Biochemist: The target is an Imm51 family immunity protein from Actinomycetes: MAESIQVHRVPRQGYDCTFYCGALGADAAIHHEGHEPNGYFLEGLLRYLDPDLAEAVELDSEAGMFSVFGKRRQMKKVQRLLSPYLHDGDRVTTALRAAEAENFQFDD

The starting binder is this nanobody: QVQLQESGGGLVQAGGSLKLSCTASGLIDDIHEMGWFRQIARKKREFVASIYADDDTTNYLDSVKGRFIISRDDAKNTLYLQMNSLKPEDTAVYYCAAIAITLVGGKRKASLYWGQGTQVTVSS

The two are predicted to dock like this:
């Protein structure tokens, strides 16, 4: 729920990265590039940045919430990859323009 | 399948204190995290504080650290927010929230639940 991605244990079930998408610092930059700053967009960003990791983890996001499950090391990598984008509009803009040039589909 | 009911809102003078409560009912065994959000008129809903059900690890919005204390009573299925040193800028509707994680057909699913909100008004 916090303003940053948290990695936490799910007792007897592994680890999660769960993040509320209500007010990201990068929201304006994401909108400006023609995307919705929601859980589906963040799953798309993960797929763009590390497609092997995105395929290996369990994705369960929705419009209001980014939600991913897996092993602790996988969740720490998800946190490390996505955290720089949540409140940095310039970094998001750079990545989105690179992805568009590659014809990548975010499914958001 | 989780119902959340807030209480304890009201009018208080600047510098005062207020304690909010949120009682959870329904399929509460799968609650992973609970928290408080607030909404000021014409603004998006803002994170305030959260607590994990398994180990009581907490997170706070920077502007409320040291003034607000989140806690819970597991026996009563109740979440609390002790708000101290209240300021006029703390005026908002406060919402209880819960994330539950369940298994559906062998696949994990996170669900986010909201209460109806309780008004807190801090007068100067």
């Amino acid at each position: 729920m916090a303003e940053s991605i948290q990695v936490h244990r799910v007792p007897r079930q592994g680890y999660d990265c769960t993040f509320y998408c209500g007010a990201l610092g990068a929201d304006a930059a994401i909108h400006h590039e023609g995307h919705e700053p929601n859980g589906y967009f963040l799953e798309g960003l993960l797929r763009y940045l590390d497609p092997d990791l995105a395929e290996a983890v369990e994705l369960d996001s929705e419009a209001g919430m980014f939600s991913v499950f897996g092993k602790r090391r996988q969740m720490k990598k998800v946190q490390r990859l996505l955290s720089p984008y949540l409140h940095d509009g310039d970094r998001v803009t750079t990545a989105l323009r690179a992805a568009e040039a590659e014809n990548f589909q975010f499914d958001d | 399948q989780v119902q959340l009911q807030e209480s304890g809102g009201g009018l208080v003078q600047a510098g005062g204190s207020l304690k909010l409560s949120c009682t959870a009912s329904g399929l509460i065994d799968d609650i992973h995290e609970m928290g408080w959000f607030r909404q000021i008129a014409r603004k998006k809903r803002e994170f305030v504080a959260s607590i994990y059900a398994d180990d009581d690890t907490t997170n706070y919005l920077d502007s409320v650290k040291g003034r607000f204390i989140i806690s819970r009573d597991d026996a009563k299925n109740t979440l609390y927010l002790q708000m101290n040193s209240l300021k006029p800028e703390d005026t908002a509707v406060y919402y209880c929230a819960a994330i539950a994680i369940t298994l559906v057909g062998g696949k994990r699913k996170a669900s986010l639940y909201w209460g109806q909100g309780t008004q807190v008004t801090v007068s100067s």

Where do they meet?

Structural biologist: The site centers on target strands bearing His8, Val10, Asp16, Thr18, Tyr20, Met65 and Phe69, with Met1, Glu58 and Asp60 in loop regions. All three binder CDR loops take part, along with framework residues. Numbering is sequential along each chain, with no antibody scheme. The structures are computed, so every effect on binding is a prediction, not a measurement.

Biochemist: Would you rate p.Glu33Leu as positive, negative or null for affinity?

Structural biologist: Positive, the prediction says. In CDR1, Glu33 touches target Met1 and hydrogen-bonds to its backbone. Leucine lies against target Tyr20 instead, and the pose shifts, bringing binder Phe47 and Ser50 onto that ring too, while binder Lys44 loses its salt bridge to target Asp27. A nonpolar side chain probably suits this aromatic patch better than a carboxylate. The mutation is carried forward.

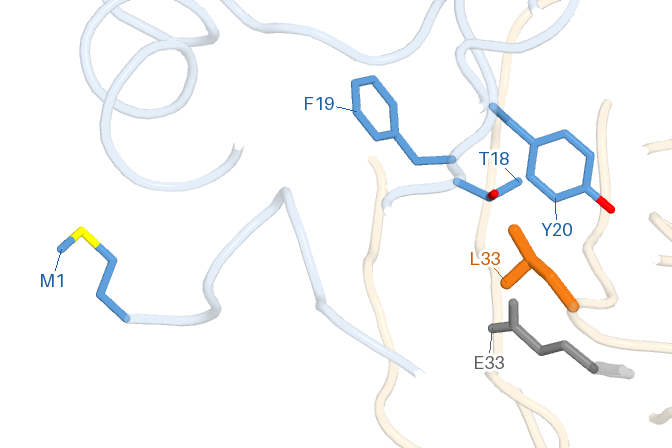
The p.Glu33Leu site, with the old side chain gray, the new one orange, and target Met1, Thr18, Phe19 and Tyr20 blue. Throughout, dashed lines are the polar contacts of just the one model drawn; the discussion ignores those that don't recur across predictions.

Biochemist: Hypothetically, would p.His32Asp make binding worse or better?

Structural biologist: Far worse, as modelled. His32 in CDR1 rests against target His8 and Asp16 and hydrogen-bonds to the latter. The candidate has no reliable pose, so its contacts are unknown, but an aspartate facing another aspartate would plausibly replace that bond with repulsion. His32 stays.

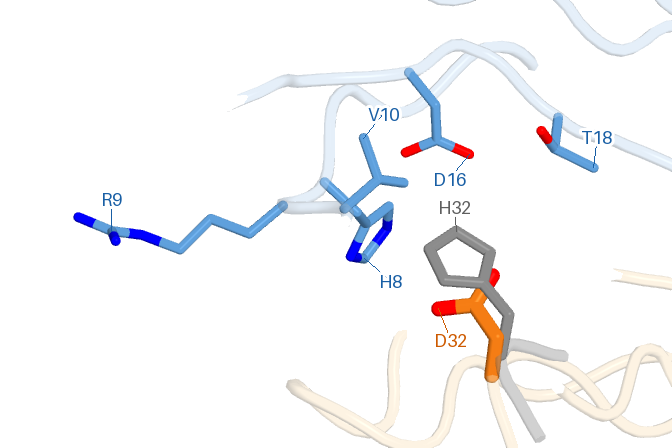
The p.His32Asp variant laid onto the earlier pose, beside target His8, Val10 and Asp16.

Biochemist: Does p.Ala110Gln retain, exceed or fall short of the binding of the best design so far?

Structural biologist: It is predicted to fall far short. Ala110 in CDR3 touches target Met65 and makes a backbone hydrogen bond to target Asp60. Glutamine keeps both and adds hydrogen bonds to the target's Glu62 and Asp60 backbone, so local contacts don't explain the drop. Its bulk may disturb the fit elsewhere, since binder Ala97 loses a bond to target Tyr20. Alanine stays.

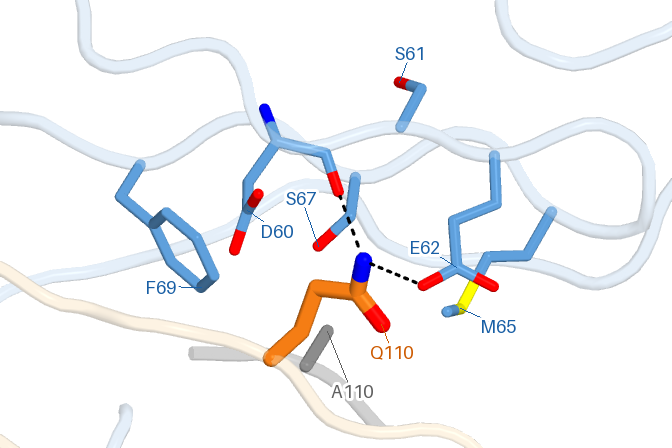
The p.Ala110Gln site with target Asp60, Glu62 and Met65.

Biochemist: How does p.Lys107Arg rate for affinity?

Structural biologist: Null is the prediction. Neither side chain makes lasting contact with the target from this CDR3 position, and the charge is unchanged. The mutation isn't kept.

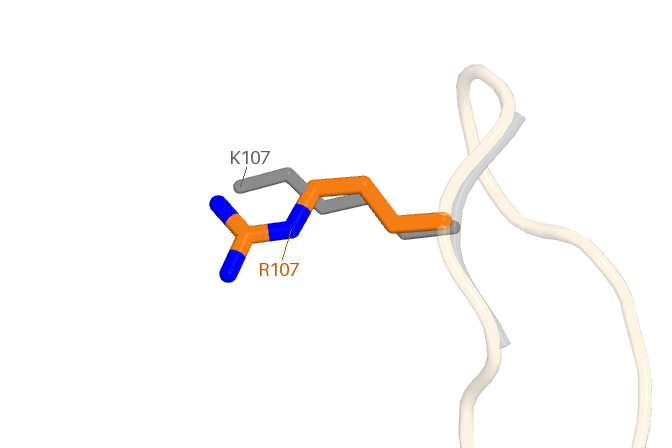
The p.Lys107Arg site, with no target residue near enough to draw.

Biochemist: Would p.Ile99Thr make the nanobody worse or better at binding?

Structural biologist: Better, by prediction. Ile99 in CDR3 touches target Thr18, Tyr20 and Met65. Threonine keeps the last two and hydrogen-bonds to Tyr20 through both backbone and side chain. Binder Ala97 gives up its own bond to that tyrosine, while binder Leu33 reaches target Thr18 and Phe19. A small hydroxyl-bearing residue seems to satisfy the tyrosine's polar groups while still fitting against it. This becomes the best design so far.

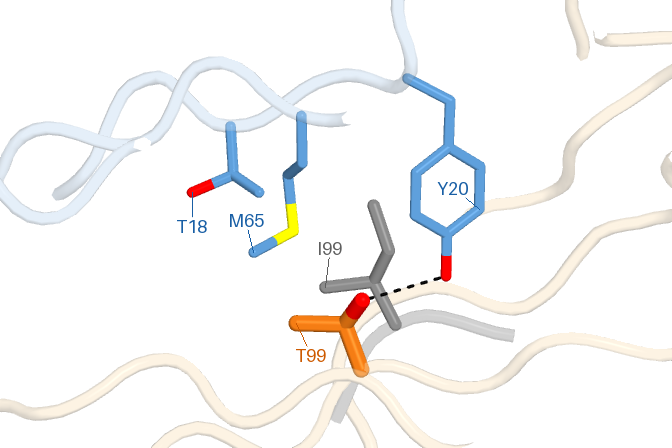
The p.Ile99Thr site with target Thr18, Tyr20 and Met65.

Biochemist: How does p.Thr57Ile compare with that design?

Structural biologist: It exceeds it in predicted binding. Thr57 in CDR2 touches target Gln6, and isoleucine reaches target Met1 as well, probably because its larger nonpolar surface suits methionine. Nearby, binder Tyr52 regains contact with target Gln6, and the hydrogen bond to target His8 passes from binder Asp54 to Asp55. Ile57 is carried forward with Leu33 and Thr99.

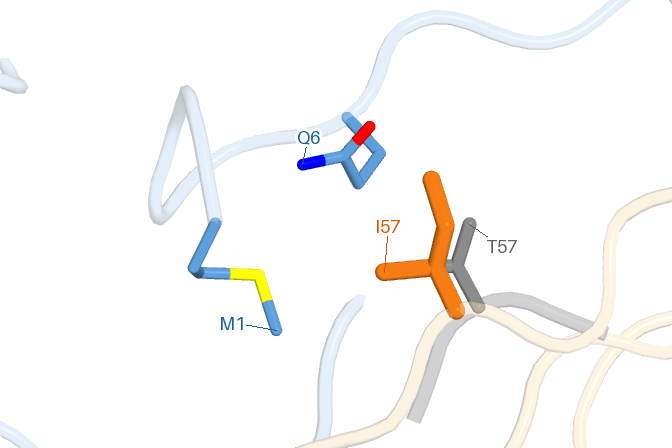
The p.Thr57Ile site with target Met1 and Gln6.

Biochemist: Is p.Leu112Tyr positive, negative or null for affinity?

Structural biologist: Null, as computed. Leu112 in CDR3 lies against target Tyr20 and Glu62, and tyrosine does the same. The ring appears to fit without finding another partner, so leucine stays.

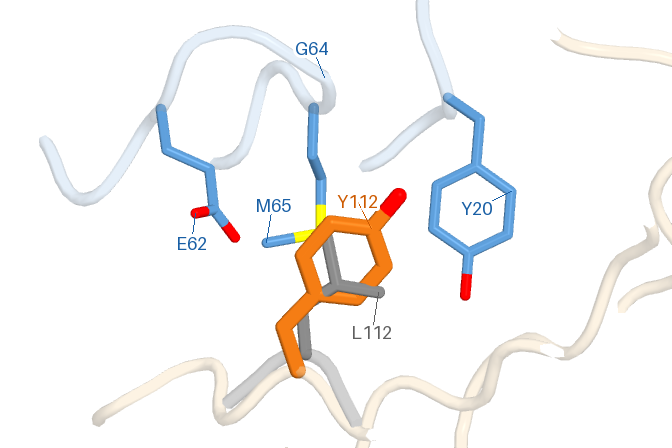
The p.Leu112Tyr site with target Tyr20, Glu62 and Met65.

Biochemist: Would binding be worse or better with p.Asn59Val?

Structural biologist: Neither is expected. Asn59 in CDR2 only grazes target Ala23, as does valine. With so little contact, polarity here seems unimportant. Asparagine stays.

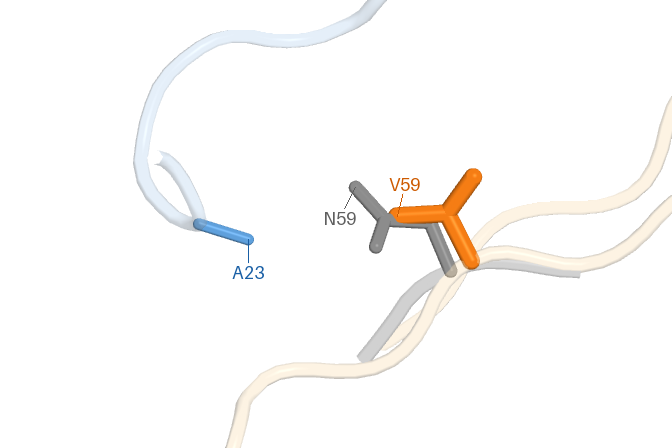
The p.Asn59Val site with target Ala23.

Biochemist: Does p.Ser50Asp match, exceed or fall short of the best design so far?

Structural biologist: Its predicted binding falls far short. Both serine and aspartate touch target Tyr20 from CDR2, but in this candidate binder Thr99 no longer nestles against that residue, and binder Tyr52 loses target Gln6. New CDR3 contacts with target Gln13 don't compensate. I infer that a carboxylate is costly to strip of water beside the aromatic ring. Serine stays.

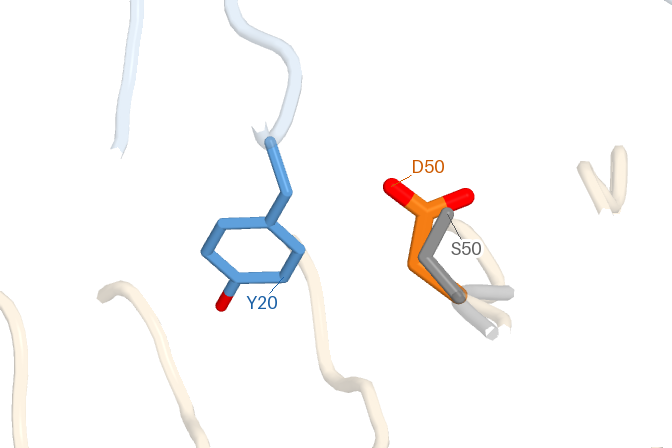
The p.Ser50Asp site with target Tyr20.

Biochemist: What rating does p.Leu112Ile get for affinity?

Structural biologist: A predicted null. Isoleucine keeps leucine's contact with target Glu62 and trades target Tyr20 for Met65. That looks like an even exchange of nonpolar contacts, and it isn't kept.

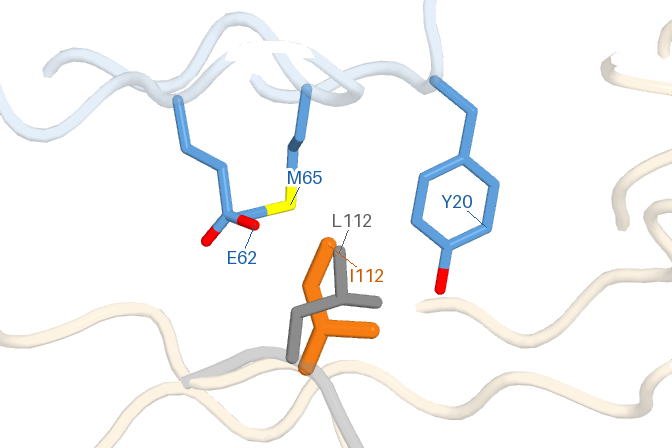
The p.Leu112Ile site with target Tyr20, Glu62 and Met65.

Biochemist: Hypothetically, is a p.Asn59Pro candidate a worse or better binder?

Structural biologist: Worse, as modelled. Proline brushes target Ala23, as asparagine does, and also target Met1, while binder Tyr52 loses target Gln6. Since valine is tolerated here, the likelier cause is proline's constrained backbone and missing amide hydrogen, which could unsettle CDR2. Asn59 remains.

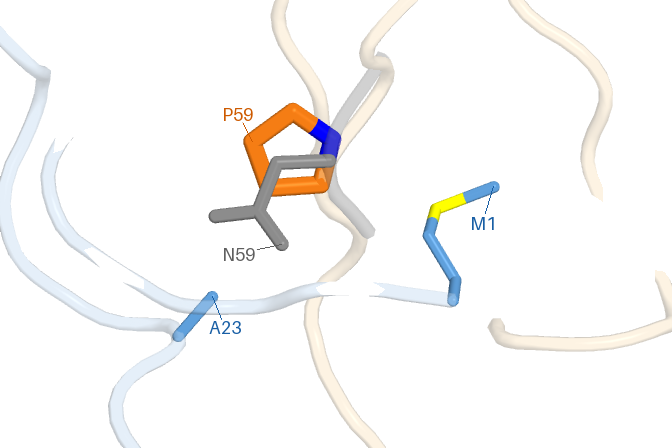
The p.Asn59Pro site with target Met1 and Ala23.

Biochemist: Does p.Leu33Ile retain the binding of the best design so far, exceed it or fall short?

Structural biologist: It is expected to retain it. Isoleucine loses leucine's contact with target Phe19 but preserves both the contact and the backbone hydrogen bond with target Tyr20. Either aliphatic shape apparently serves, and leucine stays.

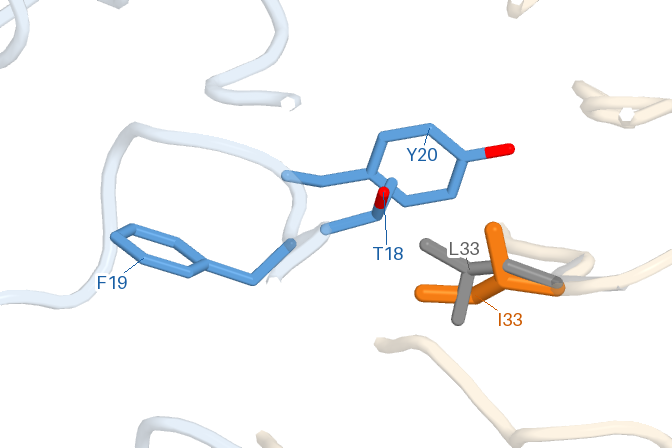
The p.Leu33Ile site with target Thr18, Phe19 and Tyr20.

Biochemist: Positive, negative or null for p.Arg108His?

Structural biologist: Null for predicted affinity. Arg108 in CDR3 forms a salt bridge with target Glu58 and leans on target Phe69. Histidine keeps the latter contact, touches target Val10, and hydrogen-bonds to the target's Glu58 and Pro11 backbone. The added contacts bring no clear benefit, so arginine stays.

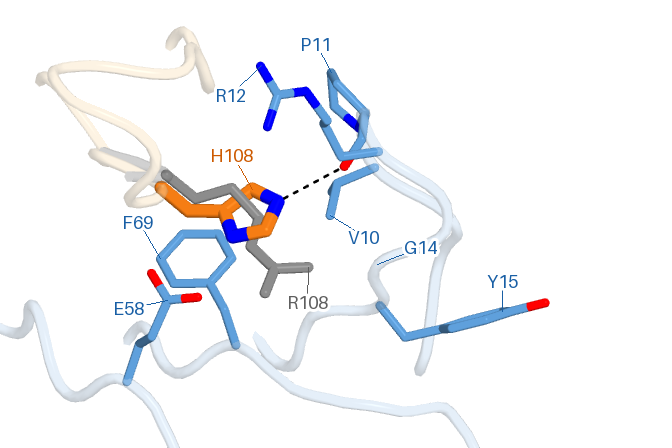
The p.Arg108His site with target Val10, Pro11, Glu58 and Phe69.

Biochemist: Would p.Lys109Arg weaken or strengthen binding?

Structural biologist: Neither, by prediction. Lysine and arginine both merely skim target Asp60 and Phe69 from CDR3, and neither forms a salt bridge. Lysine remains.

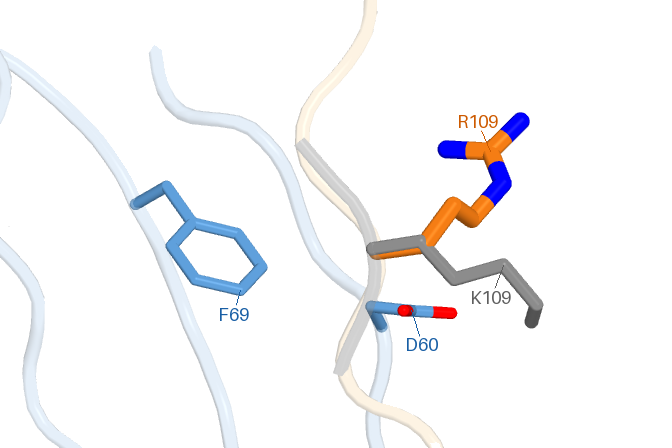
The p.Lys109Arg site with target Asp60 and Phe69.

Biochemist: Where does p.Asp55Glu stand against the best design so far?

Structural biologist: It falls short in computed binding. Asp55 in CDR2 hydrogen-bonds to target His8, whereas glutamate hardly meets it. The charge is the same, so the extra methylene probably puts the carboxylate out of position. Aspartate stays.

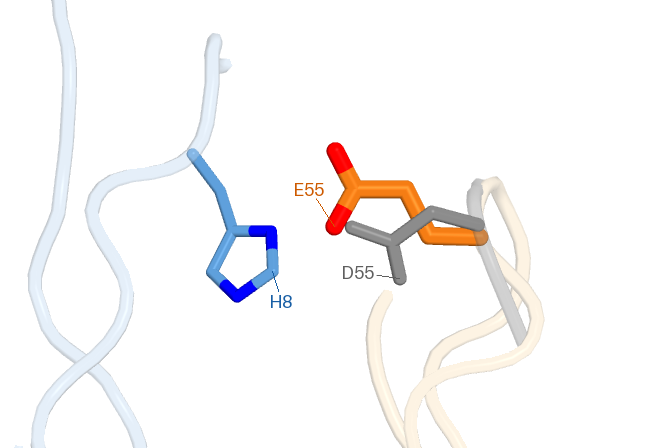
The p.Asp55Glu site with target His8.

Biochemist: How would you rate the reversion p.Thr99Ile?

Structural biologist: Negative for predicted affinity. Isoleucine recovers contact with target Thr18 but forfeits threonine's hydrogen bonds to target Tyr20, and binder Ala97 bonds to that tyrosine again. This supports the value of threonine's polar interactions, now with binder Ile57 present. Thr99 is retained.

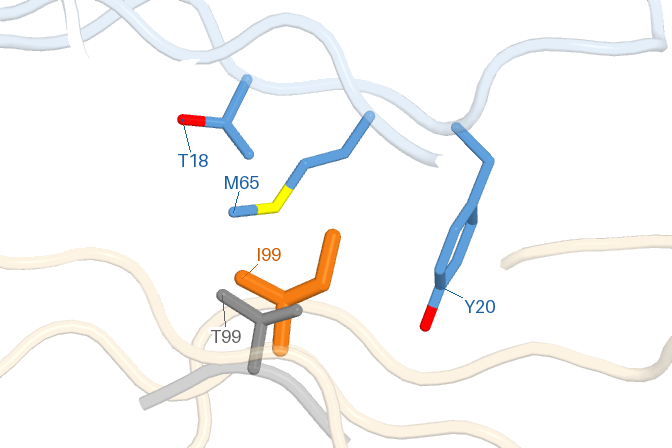
The p.Thr99Ile site with target Thr18, Tyr20 and Met65.

Biochemist: Would p.Asp54Asn leave binding worse or better?

Structural biologist: Neither, as modelled. In the best design so far, CDR2's Asp54 only grazes target His8 and Arg9, and asparagine has no consistent contact. There seems little to lose by removing the charge. The mutation isn't kept.

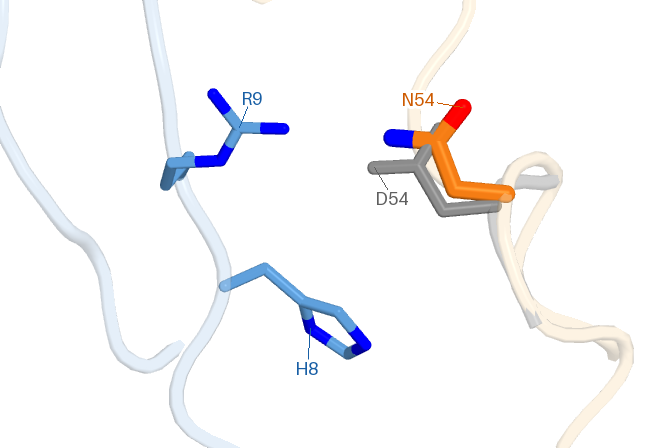
The p.Asp54Asn site with target His8 and Arg9.

Biochemist: Does p.Arg108Leu retain, exceed or fall short of that design's binding?

Structural biologist: It is predicted to retain it. Leucine gives up the salt bridge to target Glu58, keeps target Phe69, and adds target Val10 and Gln13. As with histidine, the bridge seems replaceable by other contacts. Arginine stays.

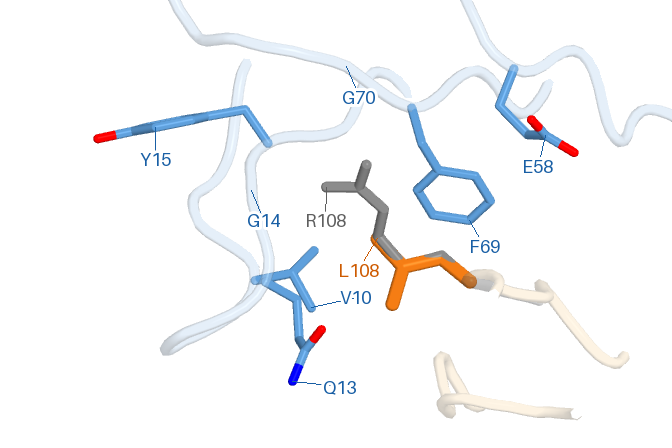
The p.Arg108Leu site with target Val10, Gln13, Glu58 and Phe69.

Biochemist: Which design is best overall?

Structural biologist: It is p.Glu33Leu/p.Thr57Ile/p.Ile99Thr, predicted to bind far better than the start, with a confidently modelled interface: QVQLQESGGGLVQAGGSLKLSCTASGLIDDIHLMGWFRQIARKKREFVASIYADDDITNYLDSVKGRFIISRDDAKNTLYLQMNSLKPEDTAVYYCAATAITLVGGKRKASLYWGQGTQVTVSS

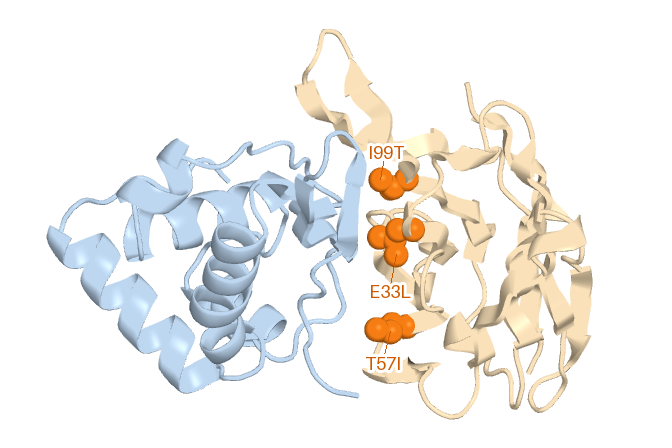
The final complex, with the target pale blue, the binder pale orange, and the side chains changed by p.Glu33Leu/p.Thr57Ile/p.Ile99Thr as orange spheres.

Biochemist: What does this target want from a binder?

Structural biologist: The predictions favor surrounding target Tyr20 with uncharged residues. On the binder, that means leucine or isoleucine at 33, serine at 50 and a hydrogen-bonding threonine at 99. Framework Phe37 and Phe47 complete the patch, though no candidate tests them.

Around that center, they favor binder His32 facing target Asp16, the short Asp55 bonding to target His8, nonpolar Ile57 against target Met1 and Gln6, and a small alanine at 110, where the backbone meets target Asp60. Binder positions 108 and 112 touch the target but accept varied side chains, and the peripheral 54, 107 and 109 tolerate conservative changes without gain.

They argue against acidic residues at binder positions 32, 33 and 50, glutamine at 110, proline at 59, the longer glutamate at 55 and isoleucine at 99. Extra contacts alone are a poor guide here: the favored side chains are those whose size and polarity match the surface they face.